Minibinder edits against a Bacteroidales Crp/Fnr family regulator

The target was a Crp/Fnr family transcriptional regulator from Bacteroidales, possibly a single domain of it. Its site consisted mainly of strands and loops, with a hydrophobic patch beside several charged residues.

Target sequence: MSIQFDIAKQIIAETCPNRKLKLENICLFADIIQPKKYQKGDIILNEGDICNCLFYIEKGFIRQHYLKHDKDVIEHLACEKDVVWCIDSYFNREPTHLMMDAVENSVLWEISRDIMEELSDANGDIVLCGLACSHLFVQ

Starting binder, 80 residues: MSEKSKESLQRKLKKLGEYIKEDGIDDSSENLKEIILAIGAKYYPPGSSKFKPFQQAVDKIYEEDISPEKVIELLEKLIQ

The two are predicted to dock like this:
């Protein structure tokens, strides 16, 4: 089995632990996730960017932070098995006030919002299994 | 708290401890306490019976002038 498939299974297990998943759905999800490596200190998403994807952390440590009165304020920290995103920017398609960067060398898997929406429209039940139970992500 | 949620919290605290050791948090001790409470709130949601004891334990740790590394150590023992 491919690494894409193994990672897709991990994401689904972390986001939808009580759902039996069809092999077809896992394969479709595996086809859309994209790996990306970051070195310590790399910026993943800058303030003012639009967040167009979700990020699953295979390995590493990620922070989300912003400046308030010249102070650096950490809003969220994420590590292996977490999914992170700039939720307001993601849903509203607006510039984020948050910066995301890698605290250590990291391997993330990007899940495109637009590709997920396209696949959901075409295959309502199948592609959303890992993310349809994503009350942990949205709500 | 489920065993999976406990493992996730422990993993995050270990990473935070490593970050502090490598000079990752600047001189704002207030920011560290806020970060710890935010991490804990994911696993002990406000309104649950477990959040207040967690918050009280964090407040008690911060009553003394102790190092950030010691704070993480005490928190790891707390979630045992």
């Amino acid at each position: 089995m491919s690494i894409q498939f193994d990672i897709a299974k991990q994401i689904i297990a972390e986001t939808c632990p009580n759902r039996k998943l069809k092999l077809e759905n896992i394969c479709l999800f595996a086809d859309i996730i994209q790996p990306k490596k970051y070195q310590k200190g790399d910026i993943i998403l800058n303030e003012g960017d639009i967040c167009n994807c979700l990020f699953y952390i295979e390995k590493g440590f990620i922070r989300q932070h912003y400046l308030k009165h010249d102070k650096d304020v950490i809003e969220h920290l994420a590590c292996e098995k977490d999914v992170v995103w700039c939720i307001d920017s993601y849903f509203n398609r607006e510039p984020t006030h948050l910066m995301m960067d890698a605290v250590e060398n990291s391997v993330l898997w990007e899940i495109s919002r637009d590709i997920m929406e396209e696949l959901s429209d075409a295959n309502g039940d199948i592609v959303l299994c890992g993310l349809a139970c994503s009350h942990l992500f949205v709500q | 708290m489920s065993e999976k949620s406990k493992e996730s919290l422990q993993r995050k605290l270990k990473k935070l401890g490593e970050y502090i050791k490598e000079d990752g948090i600047d001189d704002s001790s207030e920011n560290l306490k806020e970060i710890i409470l935010a991490i804990g709130a994911k696993y002990y949601p406000p309104g649950s019976s477990k959040f207040k004891p967690f918050q009280q334990a964090v407040d008690k740790i911060y009553e003394e002038d102790i190092s950030p590394e010691k704070v993480i150590e005490l928190l790891e023992k707390l979630i045992q």

The binder initially covered target Phe61, Ile74, Leu77, Cys79 and Val103, and formed salt bridges to residues including Glu80, Asp82 and Glu104. All structures and binding effects were computed, not measured. Each mutant was made from, and compared with, the best design so far, called the incumbent. Edits always refer to the binder.

1. K4N/L16I changed two helix 1 residues: Lys4 formed a salt bridge with target Glu14, and Leu16 grazed target Phe61 and Leu77. With these edits, the target was predicted to find the binder an essentially unchanged partner, and the incumbent stayed. In a shifted pose, Asn4 only brushed target Lys81, while Ile16 rested against Phe61. The lost bridge and added packing may have offset each other.

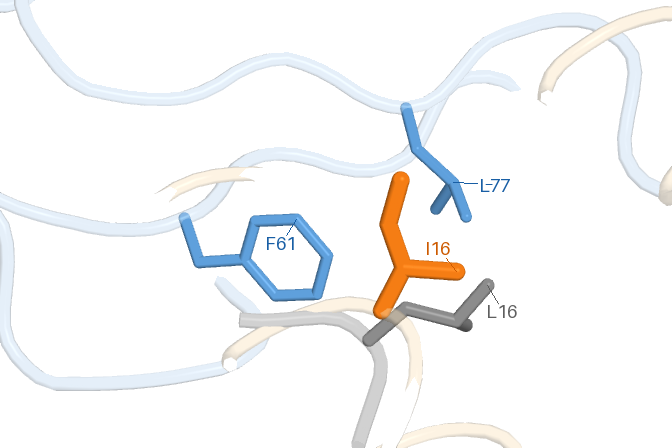
L16I near target Phe61 and Leu77, with the old side chain gray, the new one orange and target residues blue. These views use one predicted model apiece and draw its polar contacts as dashes; the description keeps to bonds found in a majority of the models.

2. S8E/I39H replaced Ser8 in helix 1, which grazed target Asp82, and Ile39 in helix 2, which had no stable target contact. Predicted binding went up, and this mutant became the incumbent. The pose shifted: Glu8 formed a salt bridge with target Lys81, despite lying near the like-charged Glu14, and His39 hydrogen-bonded to the target's Leu77 backbone. Binder Leu16 and Tyr19 also gained packing. Both new polar contacts plausibly helped, but neither edit was isolated.

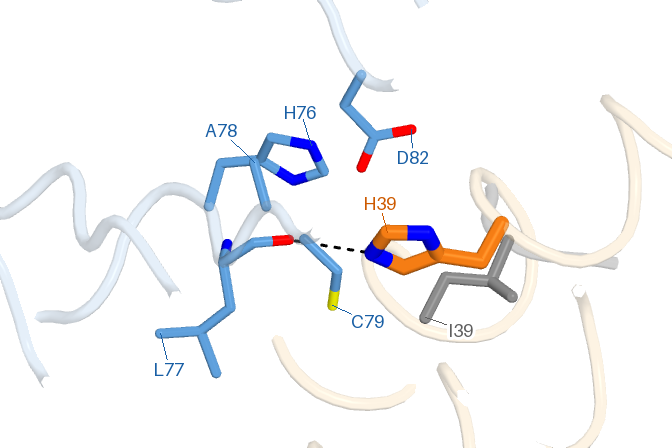
I39H near target His76, Leu77 and Cys79, with the old binder overlaid on the new pose.

3. Y19V/K42I altered Tyr19 in helix 1, which lay against target Phe61, Leu77 and Val103, and Lys42 in helix 2, which bridged target Glu14 and Asp82 and hydrogen-bonded to the Lys81 backbone. The predicted effect was a large reduction in binding. In a shifted pose, Val19 reached only Val103, and Ile42 merely brushed target Gln139. Losing aromatic coverage, a charged anchor or both could explain the drop.

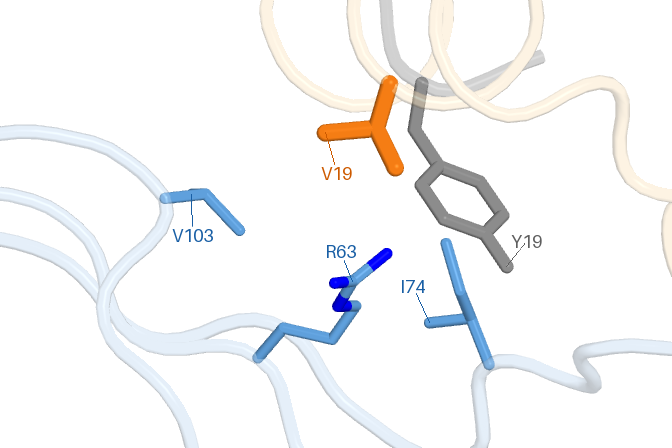
Y19V near target Arg63, Ile74 and Val103, with the old binder overlaid on the new pose.

4. N31W replaced a helix 2 asparagine that hydrogen-bonded to the backbone of target Ile74. Modelled binding was far down against the incumbent. Trp31 packed against Ile74 and Leu77, while binder Leu16 lost its hold on target Phe61 and Leu77. The indole may have disrupted existing packing by competing for the same patch.

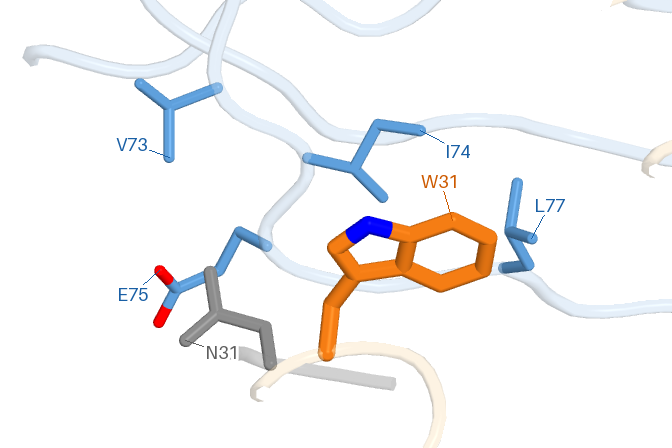
N31W near target Val73, Ile74, Glu75 and Leu77.

5. E8I/K12R changed Glu8, the partner of target Lys81, and Lys12, which lay against target Cys79 and bridged Asp82 from helix 1. The target was predicted to find this mutant a looser partner. Ile8 still touched Lys81 but could not pair with its charge. Arg12 kept the lysine's contacts and added a hydrogen bond to the target's Glu80 backbone, while binder Lys15 lost its bridge to Glu80. The lost charge pairs may have outweighed the new bond.

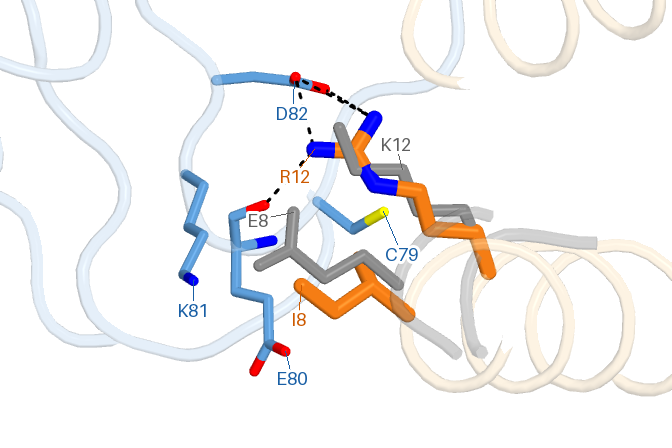
E8I/K12R near target Cys79, Glu80, Lys81 and Asp82.

6. D27I/I79Q altered Asp27 in a loop and Ile79 in helix 4, neither in steady contact with the target. Predicted binding fell sharply. Ile27 only grazed target Ile74, Gln79 made no lasting contact, and the pose shifted, breaking the bridge from binder Glu8 to target Lys81. These contacts did not readily explain so large a loss; an effect on the binder's own fold was possible.

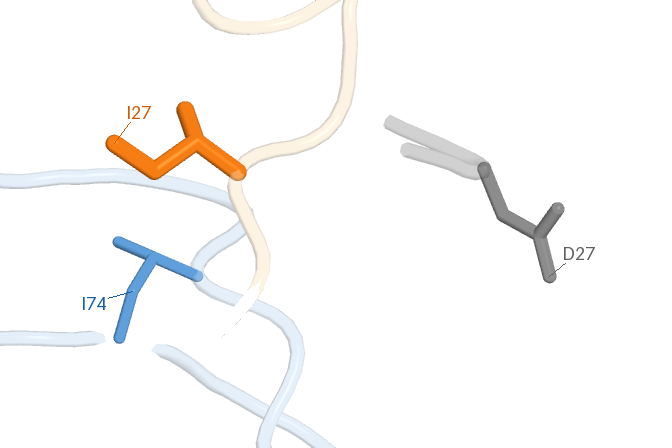
D27I near target Ile74, with the old binder overlaid on the new pose.

7. N31Q added one methylene to the side chain that hydrogen-bonded to the target's Ile74 backbone. The prediction was for much weaker binding. Gln31 made the same hydrogen bond, so the contacts left the loss unexplained. Keeping that bond was evidently not sufficient.

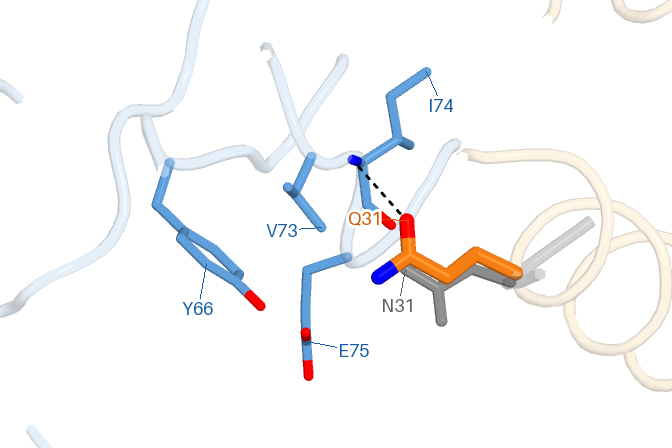
N31Q near target Tyr66, Val73, Ile74 and Glu75.

8. K4R/K15R exchanged two helix 1 lysines. Lys4 sat near the like-charged target Lys81; Lys15 lay against target Phe61 and Cys79, bridged Glu80 and Glu104, and hydrogen-bonded to the Gly60 backbone. Computed binding was down relative to the incumbent. Arg4 gained a bridge to target Glu14, and Arg15 kept the polar contacts but lost Cys79. Binder Tyr19 moved from Phe61 toward target Arg63 and Ile74. The broader guanidinium at position 15 may have fitted less well, although that edit was not isolated.

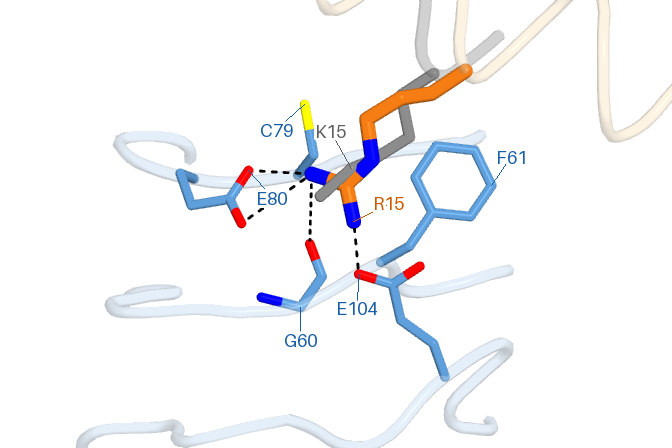
K15R near target Gly60, Phe61, Cys79, Glu80 and Glu104.

9. K15H placed an imidazole where Lys15 reached target Gly60, Phe61, Cys79, Glu80 and Glu104. The target was expected to find this mutant a far looser partner. No reliable pose emerged. Histidine, shorter and mostly neutral, probably could not span the hydrophobic surface and pair with both glutamates.

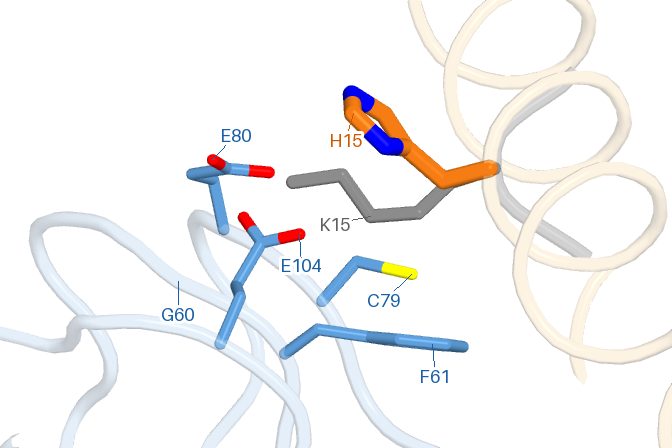
K15H near target Phe61, Glu80 and Glu104, with the mutant overlaid on the earlier pose.

10. N31Q/I35E changed Asn31, bonded to the target's Ile74 backbone, and Ile35, which rested on target His76 from helix 2. Predicted binding went down steeply. In a shifted pose, Gln31 packed against Ile74 and Leu77, and Glu35 hydrogen-bonded to His76 and the Leu77 backbone. N31Q alone had already caused a large predicted loss, so these bonds offered no rescue, and the effect of I35E remained unclear.

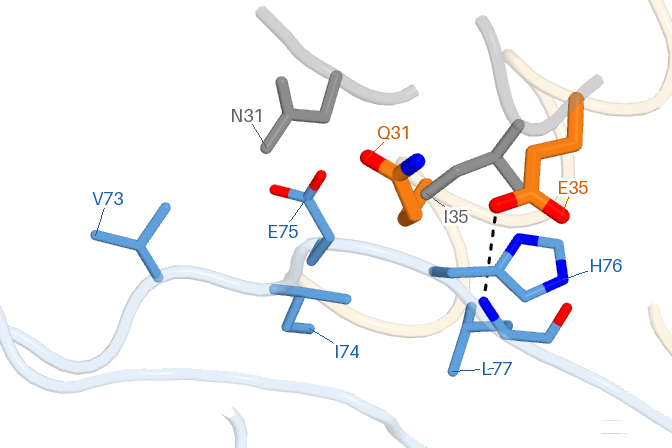
N31Q/I35E near target Ile74, Glu75, His76 and Leu77.

11. N31A/A38G shortened two helix 2 residues: Asn31, with its bond to target Ile74, and Ala38, which brushed target His76 and Gln139. The predicted call was reduced binding. Ala31 touched His76 and Leu77, Gly38 had no stable contact, and binder Lys42 lost its bridge to target Asp82. The missing polar contacts, or glycine's tendency to loosen helices, may have contributed.

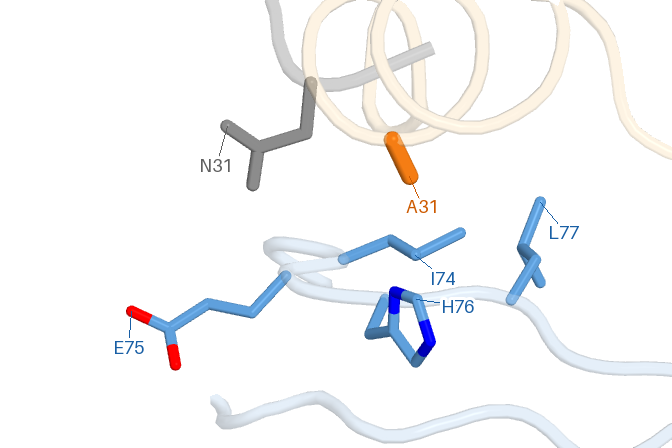
N31A near target Ile74, His76 and Leu77, with the old binder overlaid on the new pose.

12. Y19Q/A38Y removed the ring covering target Phe61, Leu77 and Val103, and enlarged the alanine beside target His76 and Gln139. Modelled binding was far below the incumbent's. The mutant could not be placed with confidence. Glutamine probably covered the hydrophobic patch poorly, as valine had, but crowding by Tyr38 was also possible.

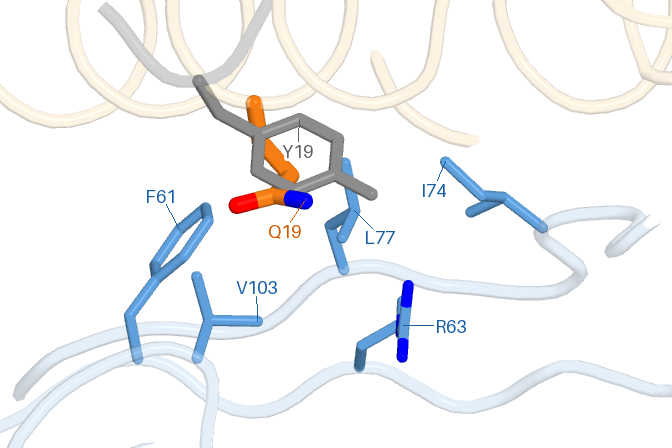
Y19Q near target Phe61, Arg63, Leu77 and Val103.

13. D27M/I35P replaced loop residue Asp27, which had no steady target contact, and Ile35, which lay against target His76. The target was predicted to hold this mutant far more loosely. No dependable pose was obtained. Proline lacks the backbone NH needed within a helix and may have distorted helix 2, although losing Asp27 could also have mattered.

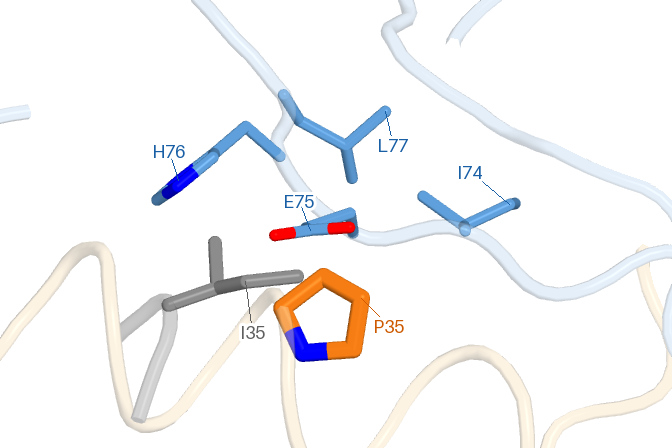
I35P near target Ile74, Glu75, His76 and Leu77.

14. K12R, now alone, changed the lysine that touched target Cys79 and bridged Asp82. Predicted binding went up, and the mutant became the incumbent. Arg12 kept both contacts and added the hydrogen bond to the target's Glu80 backbone, though binder Lys42 lost its own bridge to Asp82. The guanidinium's extra donors probably let it serve both partners. This result pointed to E8I as the liability in mutant 5.

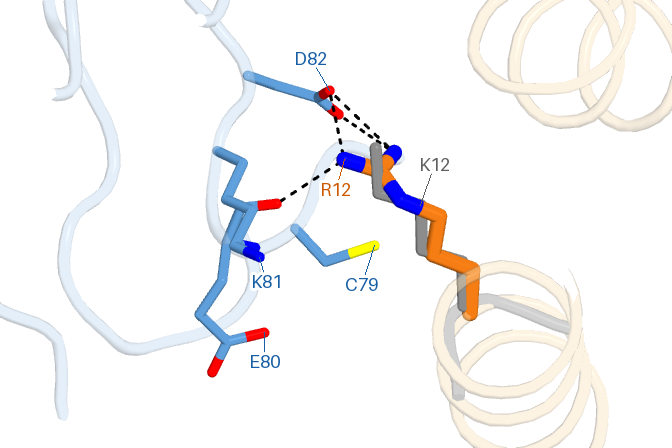
K12R near target Cys79, Glu80, Lys81 and Asp82.

15. K6R/N31Y altered Lys6 in helix 1, which had no stable target contact, and Asn31, still bonded to the target's Ile74 backbone. The prediction was enhanced binding, making this mutant the incumbent. Arg6 made no steady contact, Tyr31 packed against target Val73 and Glu75, and binder Lys42 regained Asp82. Unlike tryptophan, tyrosine lay clear of the patch used by binder Leu16. That placement may have helped, although a contribution from K6R could not be excluded.

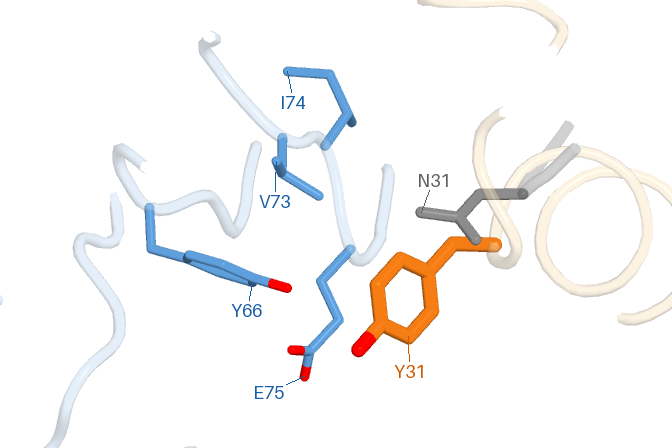
N31Y near target Tyr66, Val73, Ile74 and Glu75.

16. L16E introduced a carboxylate where Leu16 nestled against target Phe61 and Leu77. Computed binding was far down against the incumbent. No pose could be assigned with confidence. Burying a charge against these nonpolar side chains probably cost hydration without supplying a partner.

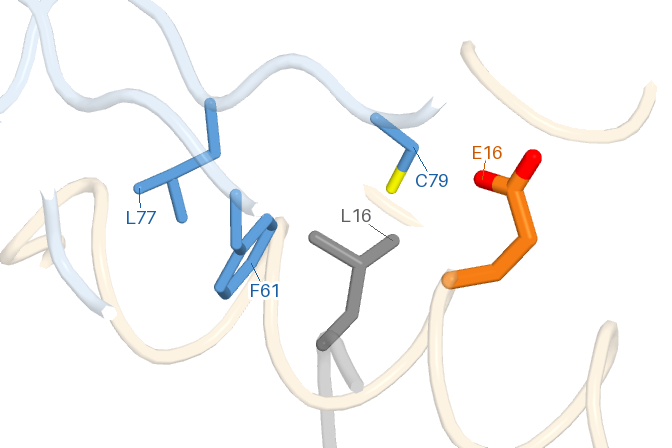
L16E near target Phe61, Leu77 and Cys79, with the mutant overlaid on the earlier pose.

The best design was mutant 15, carrying K6R/S8E/K12R/N31Y/I39H. It was predicted to bind far better than the starting binder, with a confidently modelled interface.

Final binder: MSEKSREELQRRLKKLGEYIKEDGIDDSSEYLKEIILAHGAKYYPPGSSKFKPFQQAVDKIYEEDISPEKVIELLEKLIQ

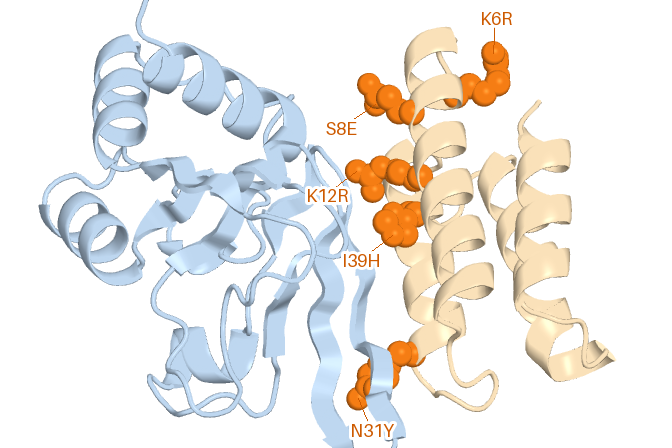
The final complex, with the target pale blue, the binder pale orange and side chains that differ from the start as orange spheres.

The predictions favored a hydrophobic center with matched charges around it. Binder Leu16 and Tyr19 covered target Phe61 and Leu77, with the tyrosine also reaching Val103 and hydrogen-bonding to Arg63. Long cationic side chains suited the target's acidic residues: Arg12 for Asp82 and the Glu80 backbone, Lys15 for Glu80 and Glu104, and Lys42 for Glu14 and Asp82. An acidic residue at binder position 8 complemented target Lys81. Along helix 2, the favored design placed Tyr31 on target Val73 and Glu75, Ile35 on Glu75 and His76, and His39 at the Leu77 backbone, although these were not tested singly.

The predictions argued against glutamate at binder position 16, histidine at 15, and tryptophan or glutamine at 31. Evidence from paired edits also discouraged removing the ring at 19, the charges at 8 and 42, or Asp27, and putting proline or glycine into helix 2.